# Reshaping a minibinder against an Arcanobacterium DUF2505 protein

The starting design was a 70-residue minibinder, two helices joined by an acidic loop, modelled against a DUF2505 domain-containing protein from Arcanobacterium. The target sequence may represent just one domain of that protein.

Target: MKFSVVTHIDADISRILHVLPSQELANARAQHLGLTQYTFTTSLNDNVDPQVDSVTSALIATIDATKFPAQLRTLLPNGLNVTIETQQLPAGDGANIHYDVTIKGAPVNIDVVAKIVRENATTTLSYMGEVKVHVPFLGGGVEKKVVAQLPKVLERDARIIENTVKTFGTH

Starting binder: PPLSLEERRRIIARRFLRRYGLNLDDDDDEEEEEEEGESNLVKIILILQVLGRYMRRELRREVRRELRRQ

Backbone model:
Amino acid sequence: MKFSVVTHIDADISRILHVLPSQELANARAQHLGLTQYTFTTSLNDNVDPQVDSVTSALIATIDATKFPAQLRTLLPNGLNVTIETQQLPAGDGANIHYDVTIKGAPVNIDVVAKIVRENATTTLSYMGEVKVHVPFLGGGVEKKVVAQLPKVLERDARIIENTVKTFGTH
Amino acid sequence: PPLSLEERRRIIARRFLRRYGLNLDDDDDEEEEEEEGESNLVKIILILQVLGRYMRRELRREVRRELRRQ
């Protein structure tokens, strides 16, 4: 199922581009989700300028199976393994961001591209993508349920980005 | 006439999803907007990953029962 979501961040675009692939934002996102087991890597460093350089990052996280009912824990004792690989490509004074979400053993594919542009006094993040569930007898209804959550998830993420820019953007 | 394999799979899977709070038969589920979207998304994905393993396990059990009858 295809989706499109637009969010707005009241902050300078060049600061947003620096925060997006940062350890600080990864930590803020992980704290919001209550994650205790995650690793974040980034090619962002003091010699990288996100306005002209591409930046790659990866979040590798485990969601603990103790959040499942006991019956489900026996089916998935090692929890839910999620990898989010990100490629941030400069475009004008903004960027295009490609997300590759991998969930080990799950019958789900999620592909997302975000366009980040200056729009008047704000920064606009336009998300476009597709959710595919590979359970043919159930896929359409479940895809709709997944897509229905995305506006709330992405609006919350916009607030986390905005707060991280304000907290760590002193320079 | 007996249910096809696909129809049996659909019934088993929908019952399993409903047990863990994912009701595909209910068109008025839009009332979930006050809950955190991330928690709901994680729950859906977790259920989907477990469903695949559950369905494979049930198929193996049915094959084993059939082989013992022969």
């Amino acid at each position: 199922m295809k989706f499109s979501v637009v969010t707005h961040i009241d902050a300078d675009i060049s600061r947003i581009l620096h925060v997006l692939p940062s350890q600080e934002l990864a930590n803020a996102r992980a704290q919001h989700l209550g994650l205790t087991q995650y690793t974040f890597t980034t090619s962002l460093n003091d010699n990288v300028d996100p306005q002209v350089d591409s930046v790659t990052s990866a979040l590798i996280a485990t969601i603990d199976a103790t959040k499942f009912p006991a019956q489900l824990r026996t089916l998935l004792p090692n929890g839910l393994n999620v990898t989010i690989e990100t490629q941030q490509l400069p475009a004008g004074d903004g960027a295009n961001i490609h997300y590759d979400v991998t969930i080990k053993g799950a019958p789900v594919n999620i592909d997302v591209v975000a366009k980040i542009v200056r729009e008047n006094a704000t920064t606009t993040l336009s998300y476009m993508g597709e959710v595919k569930v590979h359970v043919p007898f159930l896929g359409g209804g479940v895809e709709k349920k997944v897509v229905a959550q995305l506006p709330k998830v992405l609006e919350r993420d916009a607030r986390i980005i905005e707060n991280t820019v304000k907290t760590f953007g002193t320079h | 006439p007996p249910l096809s394999l696909e129809e049996r799979r659909r019934i088993i899977a929908r019952r399993f999803l409903r047990r863990y709070g994912l009701n595909l038969d209910d068109d008025d589920d839009e009332e979930e907007e006050e809950e955190e979207g991330e928690s709901n998304l994680v729950k859906i994905i977790l259920i989907l990953q477990v469903l695949g393993r559950y369905m494979r396990r049930e198929l193996r059990r049915e094959v084993r029962r059939e082989l013992r009858r022969q």

All structures and binding effects here were computed, not measured, and may be mistaken.

The binder's second helix laid Val42, Ile45, Leu46 and Val50 against a hydrophobic target surface that included Ile63, Phe68, Leu72, Leu76 and Leu80, while its Leu48 met target Pro107, Val133 and Val142. The first helix rested on the target loop bearing Phe137 and Leu138, and the binder's connecting loop ran past target Lys145 and Lys152. Each new design introduced mutations into the binder, beginning from the best design so far and being compared with it.

## 1. Positions 40 and 50

With arginine in place of Asn40 and proline in place of Val50, the design scored about level with the start. Arg40 still lay against target Gln149 but lacked asparagine's hydrogen bond. Pro50 kept target Leu75 and let go of Leu72 and Leu76. Proline usually strains a helix, so new contacts farther along it, with target Val135 and Pro136, may have compensated. Neither mutation was kept.

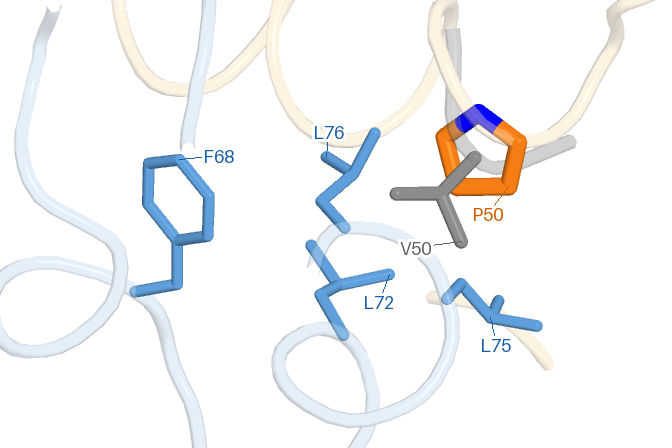
Proline in place of Val50 beside target Phe68, Leu72, Leu75 and Leu76, with the old side chain gray, the new one orange and target residues blue. In every panel, a dashed line is a polar contact in that particular model; the description keeps to bonds found in a majority of the models.

## 2. Position 26

Alanine in place of Asp26 made little difference to the calculation and was not retained. This loop aspartate had no consistent partner, and alanine only grazed target Lys145, so little was exchanged at the interface.

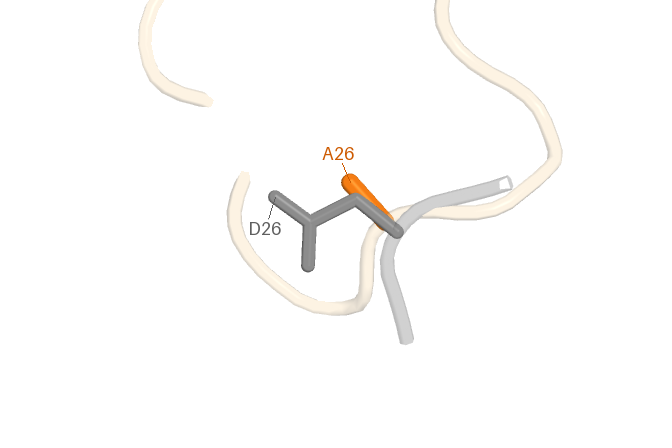
Alanine in place of Asp26, with no target residue near enough to draw.

## 3. Positions 16, 29 and 34

Tyrosine in place of Phe16, alanine in place of Asp29 and histidine in place of Glu34 were together neither favored nor disfavored. The salt bridge from Asp29 to target Lys145 disappeared, as did the faint contacts of Phe16 with target Leu72 and Glu34 with target Lys152. Exposed salt bridges often contribute little because water competes for both charges, which may have applied here. The starting design stayed.

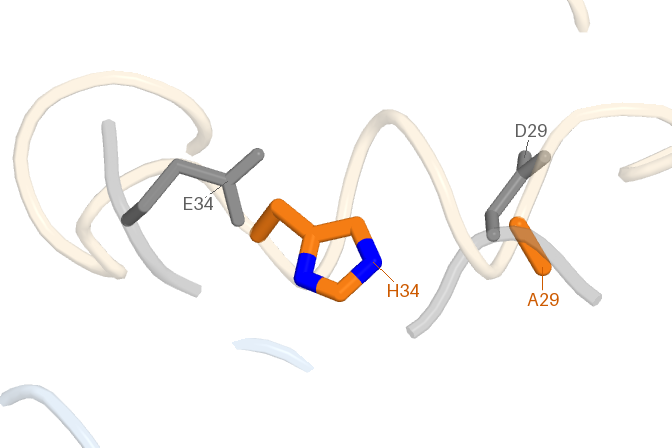
Histidine in place of Glu34 and alanine in place of Asp29, with the old binder overlaid on the new pose and no target residue close enough to show.

## 4. Position 29

Arginine in place of Asp29 also left the score about even and was set aside. It put a positive charge where a negative one had paired with target Lys145, but the modelled placement was too uncertain to show how the loop responded.

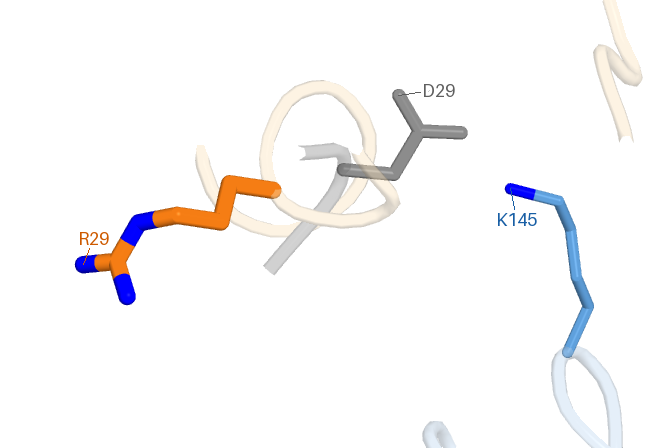
Arginine in place of Asp29, with target Lys145.

## 5. Positions 49 and 50

Glutamate in place of Gln49, combined with proline in place of Val50, was disfavored by the calculation and dropped. Gln49 had rested on target Leu76, Gly105 and Ala106 and hydrogen-bonded to the backbone of target Lys104. No reliable pose emerged for the new design. Since Pro50 had been tolerated in design 1, suspicion fell on glutamate, which is costly to bury and lacks glutamine's hydrogen-bond donor, although the pairing itself could have been responsible.

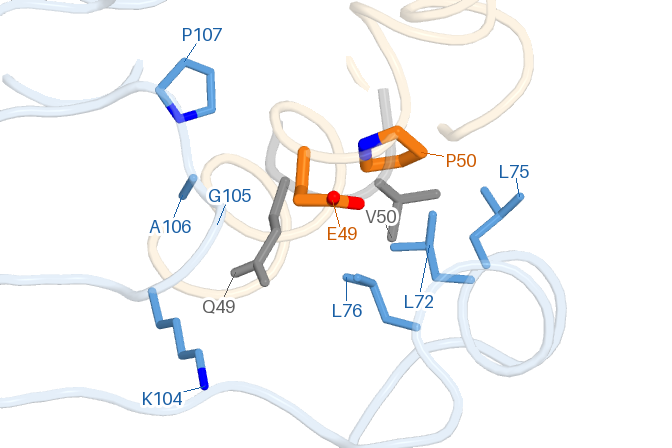
Glutamate in place of Gln49 and proline in place of Val50, with target Leu72, Leu75, Leu76 and Lys104 through Pro107.

## 6. Positions 46 and 52

Valine in place of Leu46 and glutamine in place of Gly52 gave a design far superior by the score. Leucine had contacted target Phe68 and Leu80, whereas the shorter valine also reached Leu72 and Leu76. Gln52 brushed target Gly105, Pro107 and His134, where glycine had made no lasting contact. Nearby, binder Val42 gained target Phe68 and binder Lys43 gained target Pro69.

The smaller side chain may have let the second helix settle closer, and replacing flexible glycine may have steadied it, but the two effects were not separated. Both mutations were carried forward in the best design so far.

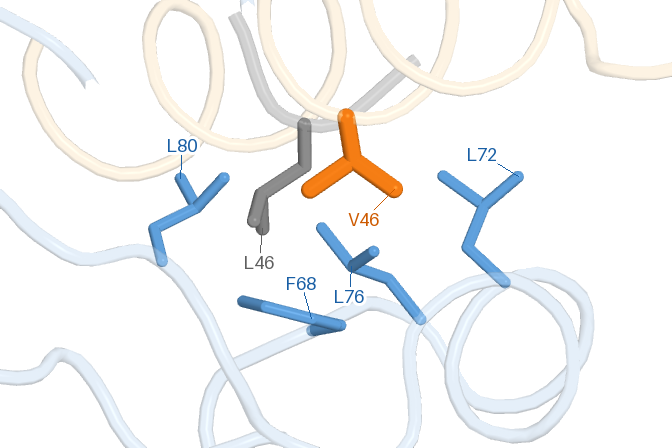
Valine in place of Leu46, among target Phe68, Leu72, Leu76 and Leu80.

## 7. Position 20

Phenylalanine in place of Tyr20 roughly tied with the best design so far. Without its hydroxyl, this first-helix ring still lay on target Gln71 and Leu72 but no longer on Leu75, and binder Gln49 lost its hydrogen bond to target Lys104. The hydroxyl appeared dispensable, though tyrosine stayed.

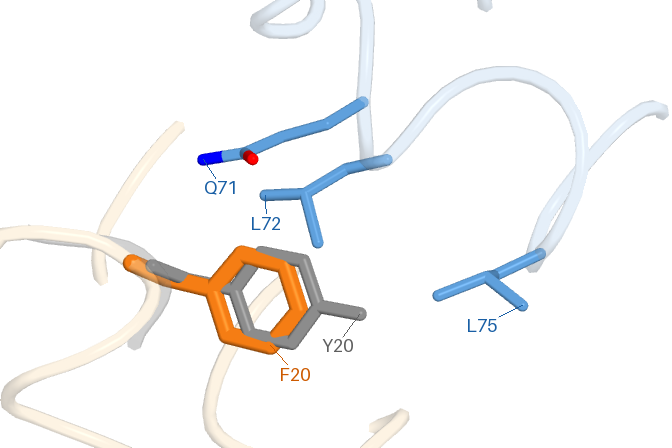
Phenylalanine in place of Tyr20, with target Gln71, Leu72 and Leu75.

## 8. Positions 9, 33 and 36

Methionine in place of Arg9, aspartate in place of Glu33 and glutamine in place of Glu36 were jointly favored by the calculation. Met9 lay against target Phe137 as arginine had, and its flexible, nonpolar side chain plausibly suited that ring. Asp33, like the glutamate before it, only skimmed target Lys152. Gln36 gave up a salt bridge to target Arg156, while binder Asp27 gained one to target Lys144. No single mutation could be credited, and all three entered the best design so far.

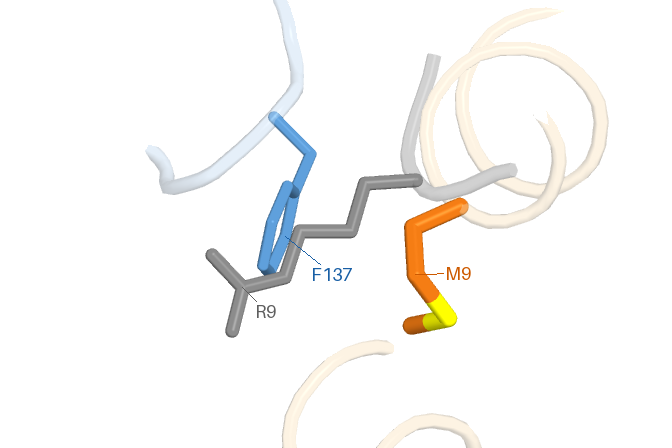
Methionine in place of Arg9, beside target Phe137.

## 9. Position 20

Phenylalanine in place of Tyr20, tried in this new background, again drew no preference from the calculation and was not adopted. The ring held target Gln71 and Leu72 and lost Leu75 as before, supporting the inference that the hydroxyl mattered little.

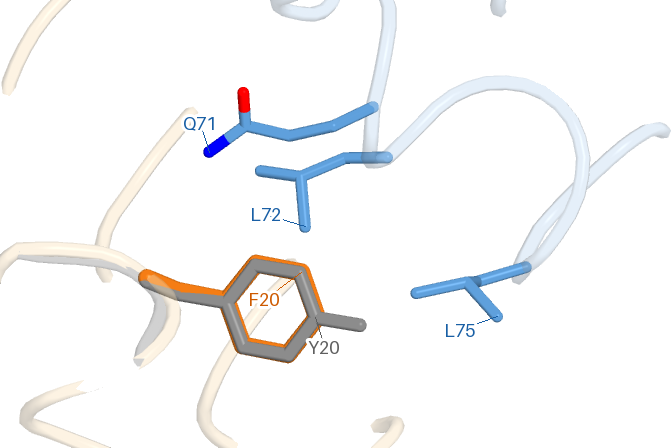
Phenylalanine in place of Tyr20, next to target Gln71, Leu72 and Leu75.

## 10. Position 9

Tryptophan in place of Met9 was inferior by the score, so methionine remained. Tryptophan still met target Phe137, but binder Leu59 lost its contact with that ring. The bulky, rigid indole may have kept the two helices from sharing Phe137 as they did with methionine.

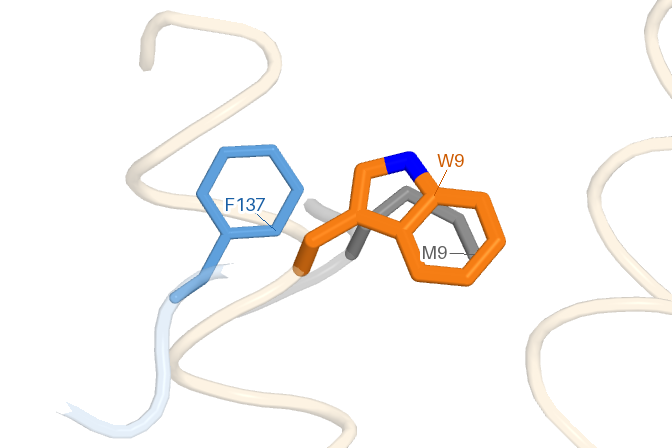
Tryptophan in place of Met9, beside target Phe137.

## 11. Position 13

With methionine in place of Ala13, the score hardly moved. Alanine had scarcely reached target Leu138 from the first helix, whereas methionine settled against it. The added hydrophobic contact brought no predicted gain, for reasons the contacts did not reveal, and alanine was kept.

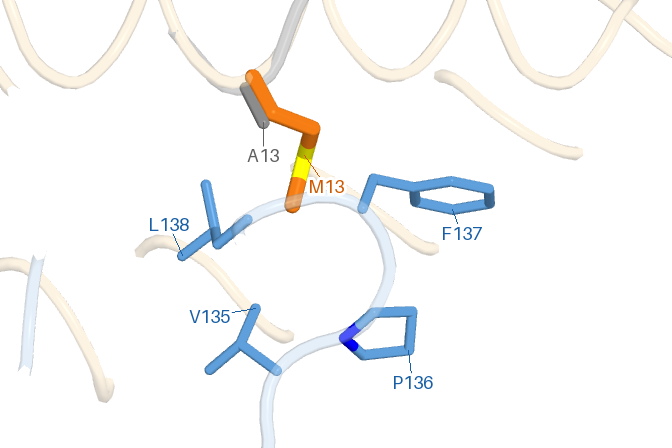
Methionine in place of Ala13, with target Val135, Pro136, Phe137 and Leu138.

## 12. Positions 27, 40 and 46

Proline in place of Asp27, lysine in place of Asn40 and alanine in place of Val46 scored on a par with the best design so far. Pro27 lost the salt bridge to target Lys144, and Lys40 touched target Gln149 without a hydrogen bond. Of valine's partners, Ala46 retained only target Phe68. New contacts, including a salt bridge from binder Glu38 to target Arg156, may have offset these losses. None of the mutations went forward.

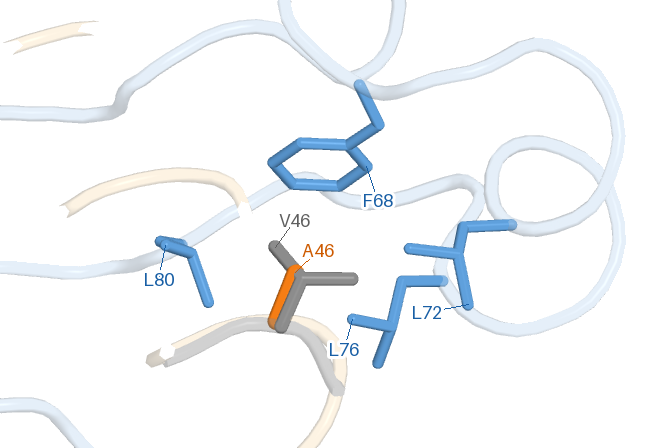
Alanine in place of Val46, with target Phe68, Leu72, Leu76 and Leu80.

## 13. Position 49

Arginine in place of Gln49 was neither superior nor inferior by the score, and glutamine stayed. Arginine covered the same target residues, Leu76, Gly105 and Ala106, and hydrogen-bonded to the backbone of target Lys104. Both side chains can donate hydrogen bonds, unlike the glutamate of design 5, hinting that this site suited a donor.

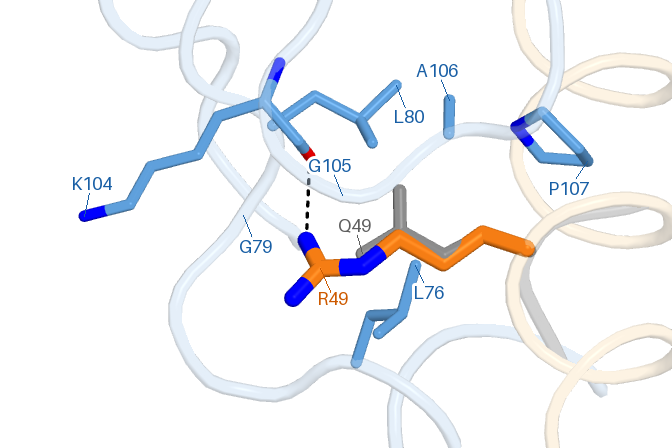
Arginine in place of Gln49, with target Leu76, Gly79, Leu80 and Lys104 through Pro107.

## 14. Position 31

Serine in place of Glu31 was neutral in the calculation and was left behind. The glutamate had no stable partner and serine made only glancing contact with target Lys152, consistent with a loop position facing mostly water.

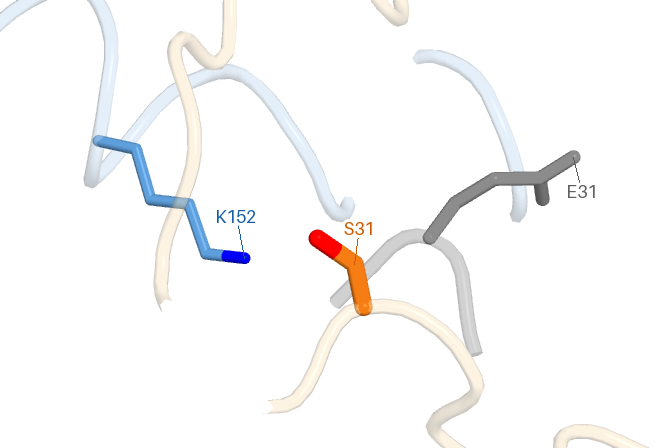
Serine in place of Glu31, near target Lys152.

## 15. Position 29

Asparagine in place of Asp29 produced much the same score and was not kept. By this stage Asp29 only brushed target Lys145, and asparagine found no regular partner. Binder Asp27 also lost its salt bridge to target Lys144, again suggesting that individual charge pairs in this loop counted for little.

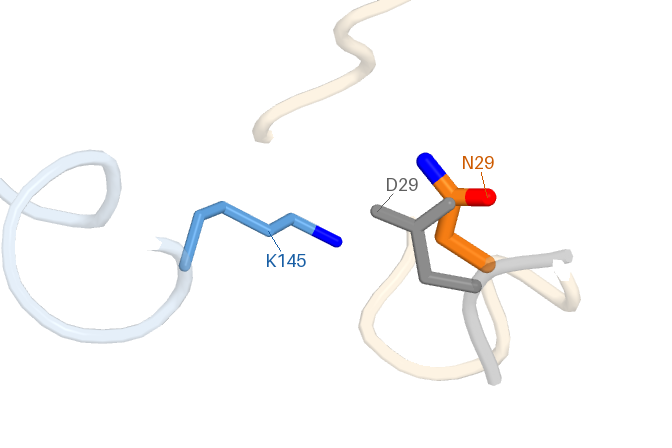
Asparagine in place of Asp29, near target Lys145.

## 16. Positions 38, 48 and 55

Histidine in place of Glu38, asparagine in place of Leu48 and aspartate in place of Met55 were strongly disfavored by the calculation and discarded. Glu38 had hydrogen-bonded to target His32, Leu48 had nestled among target Pro107, Val133 and Val142, and Met55 had lain on target Phe137. The altered binder could not be placed with confidence. Presenting polar groups to two hydrophobic patches was a likely cause, since they would shed water without finding partners, but each mutation's share remained unknown.

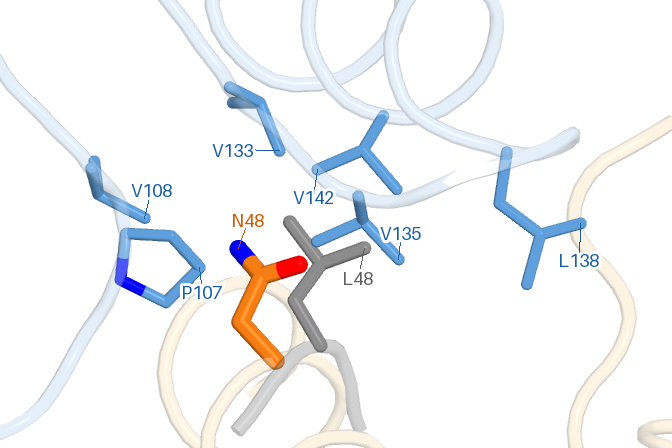
Asparagine in place of Leu48, with target Pro107, Val108, Val133, Val135, Leu138 and Val142.

## 17. Position 37

Alanine in place of Gly37 proved superior by the score, giving a new best design so far. Glycine had lightly touched target Gln149, Lys152 and Val153, while alanine sat against Gln149. Its methyl group may have both filled a small gap and stabilized the early part of the second helix.

The surroundings shifted too. Binder Asp28 formed a salt bridge with target Lys145 as Asp27 lost its own, and binder Glu38 slipped off target Leu33 and Val153. Binder Glu34 met target Arg156, though it also approached the like charge of target Glu155.

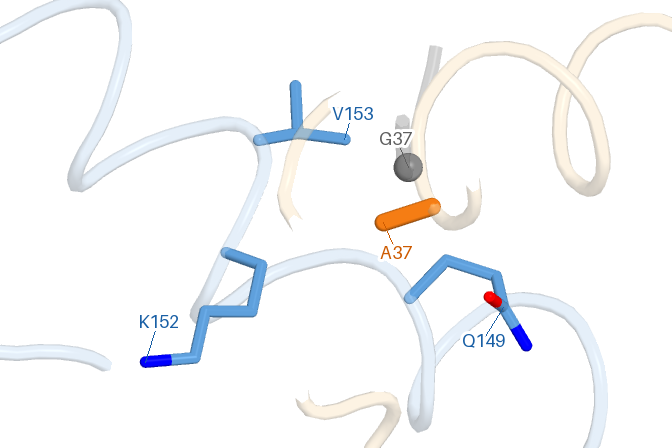
Alanine in place of Gly37, with target Gln149, Lys152 and Val153.

## 18. Positions 10, 46 and 51

Lysine in place of Arg10, glycine in place of Val46 and tyrosine in place of Leu51 came out about even in the calculation and were not adopted. Gly46 barely reached the hydrophobic patch that valine had covered. Lys10, however, engaged target Phe137 more fully than arginine had. Tyr51 kept leucine's contacts with target Val135 and Leu138, and added packing and a backbone hydrogen bond at target Pro136. Gains and losses may have cancelled.

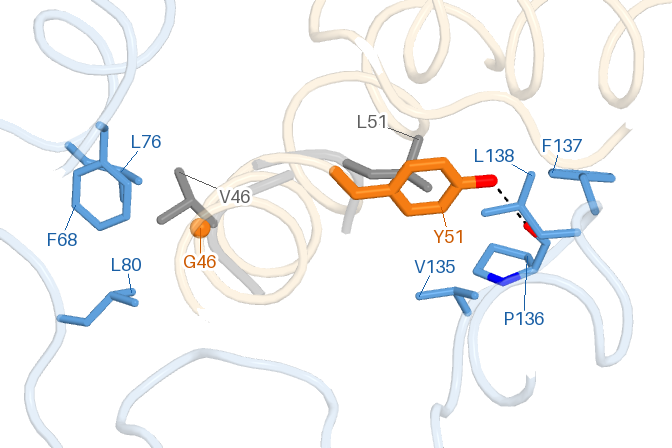
Glycine in place of Val46 and tyrosine in place of Leu51, with target Phe68, Leu76, Leu80 and Val135 through Leu138.

## What the predictions favored

Design 17 was the best overall, far superior to the start by the score and with a confidently predicted interface. It carried Met9, Asp33, Gln36, Ala37, Val46 and Gln52.

Final binder: PPLSLEERMRIIARRFLRRYGLNLDDDDDEEEDEEQAESNLVKIIVILQVLQRYMRRELRREVRRELRRQ

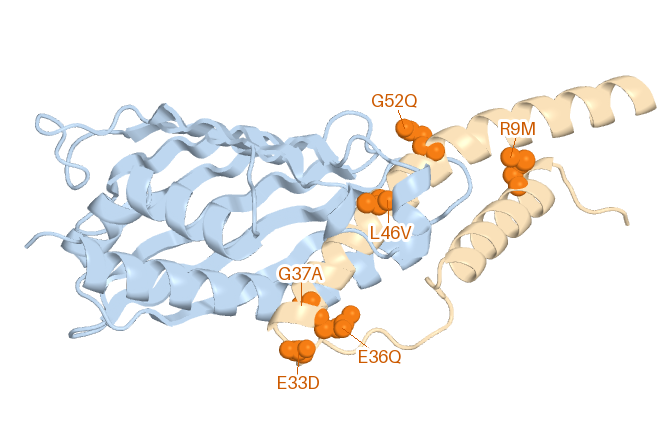
The final complex, with the target pale blue, the binder pale orange and side chains that differ from the start as orange spheres.

The predictions favored a hydrophobic face on the second helix. Binder Val42, Ile45, Val46 and Ile47 covered the target surface around Phe68, Leu72 and Leu80, while binder Leu48 occupied the patch around target Val133 and Val142. A compact residue appeared to suit position 46: valine accompanied the largest gain, and alanine and glycine were tolerated alongside other mutations. Replacing helical glycine helped on its own at position 37 and possibly at 52.

Around target Phe137, the favored arrangement used flexible nonpolar side chains, binder Met9, Met55 and Leu59. Binder position 49 accepted either glutamine or arginine as a donor to the target backbone, and position 20 accepted either tyrosine or phenylalanine. The individual loop charges tested seemed to matter little.

The calculations argued against tryptophan at binder position 9. Less specifically, because these mutations came in groups, they also argued against glutamate at 49 beside proline at 50, and against polar residues at 48 and 55 together with histidine at 38.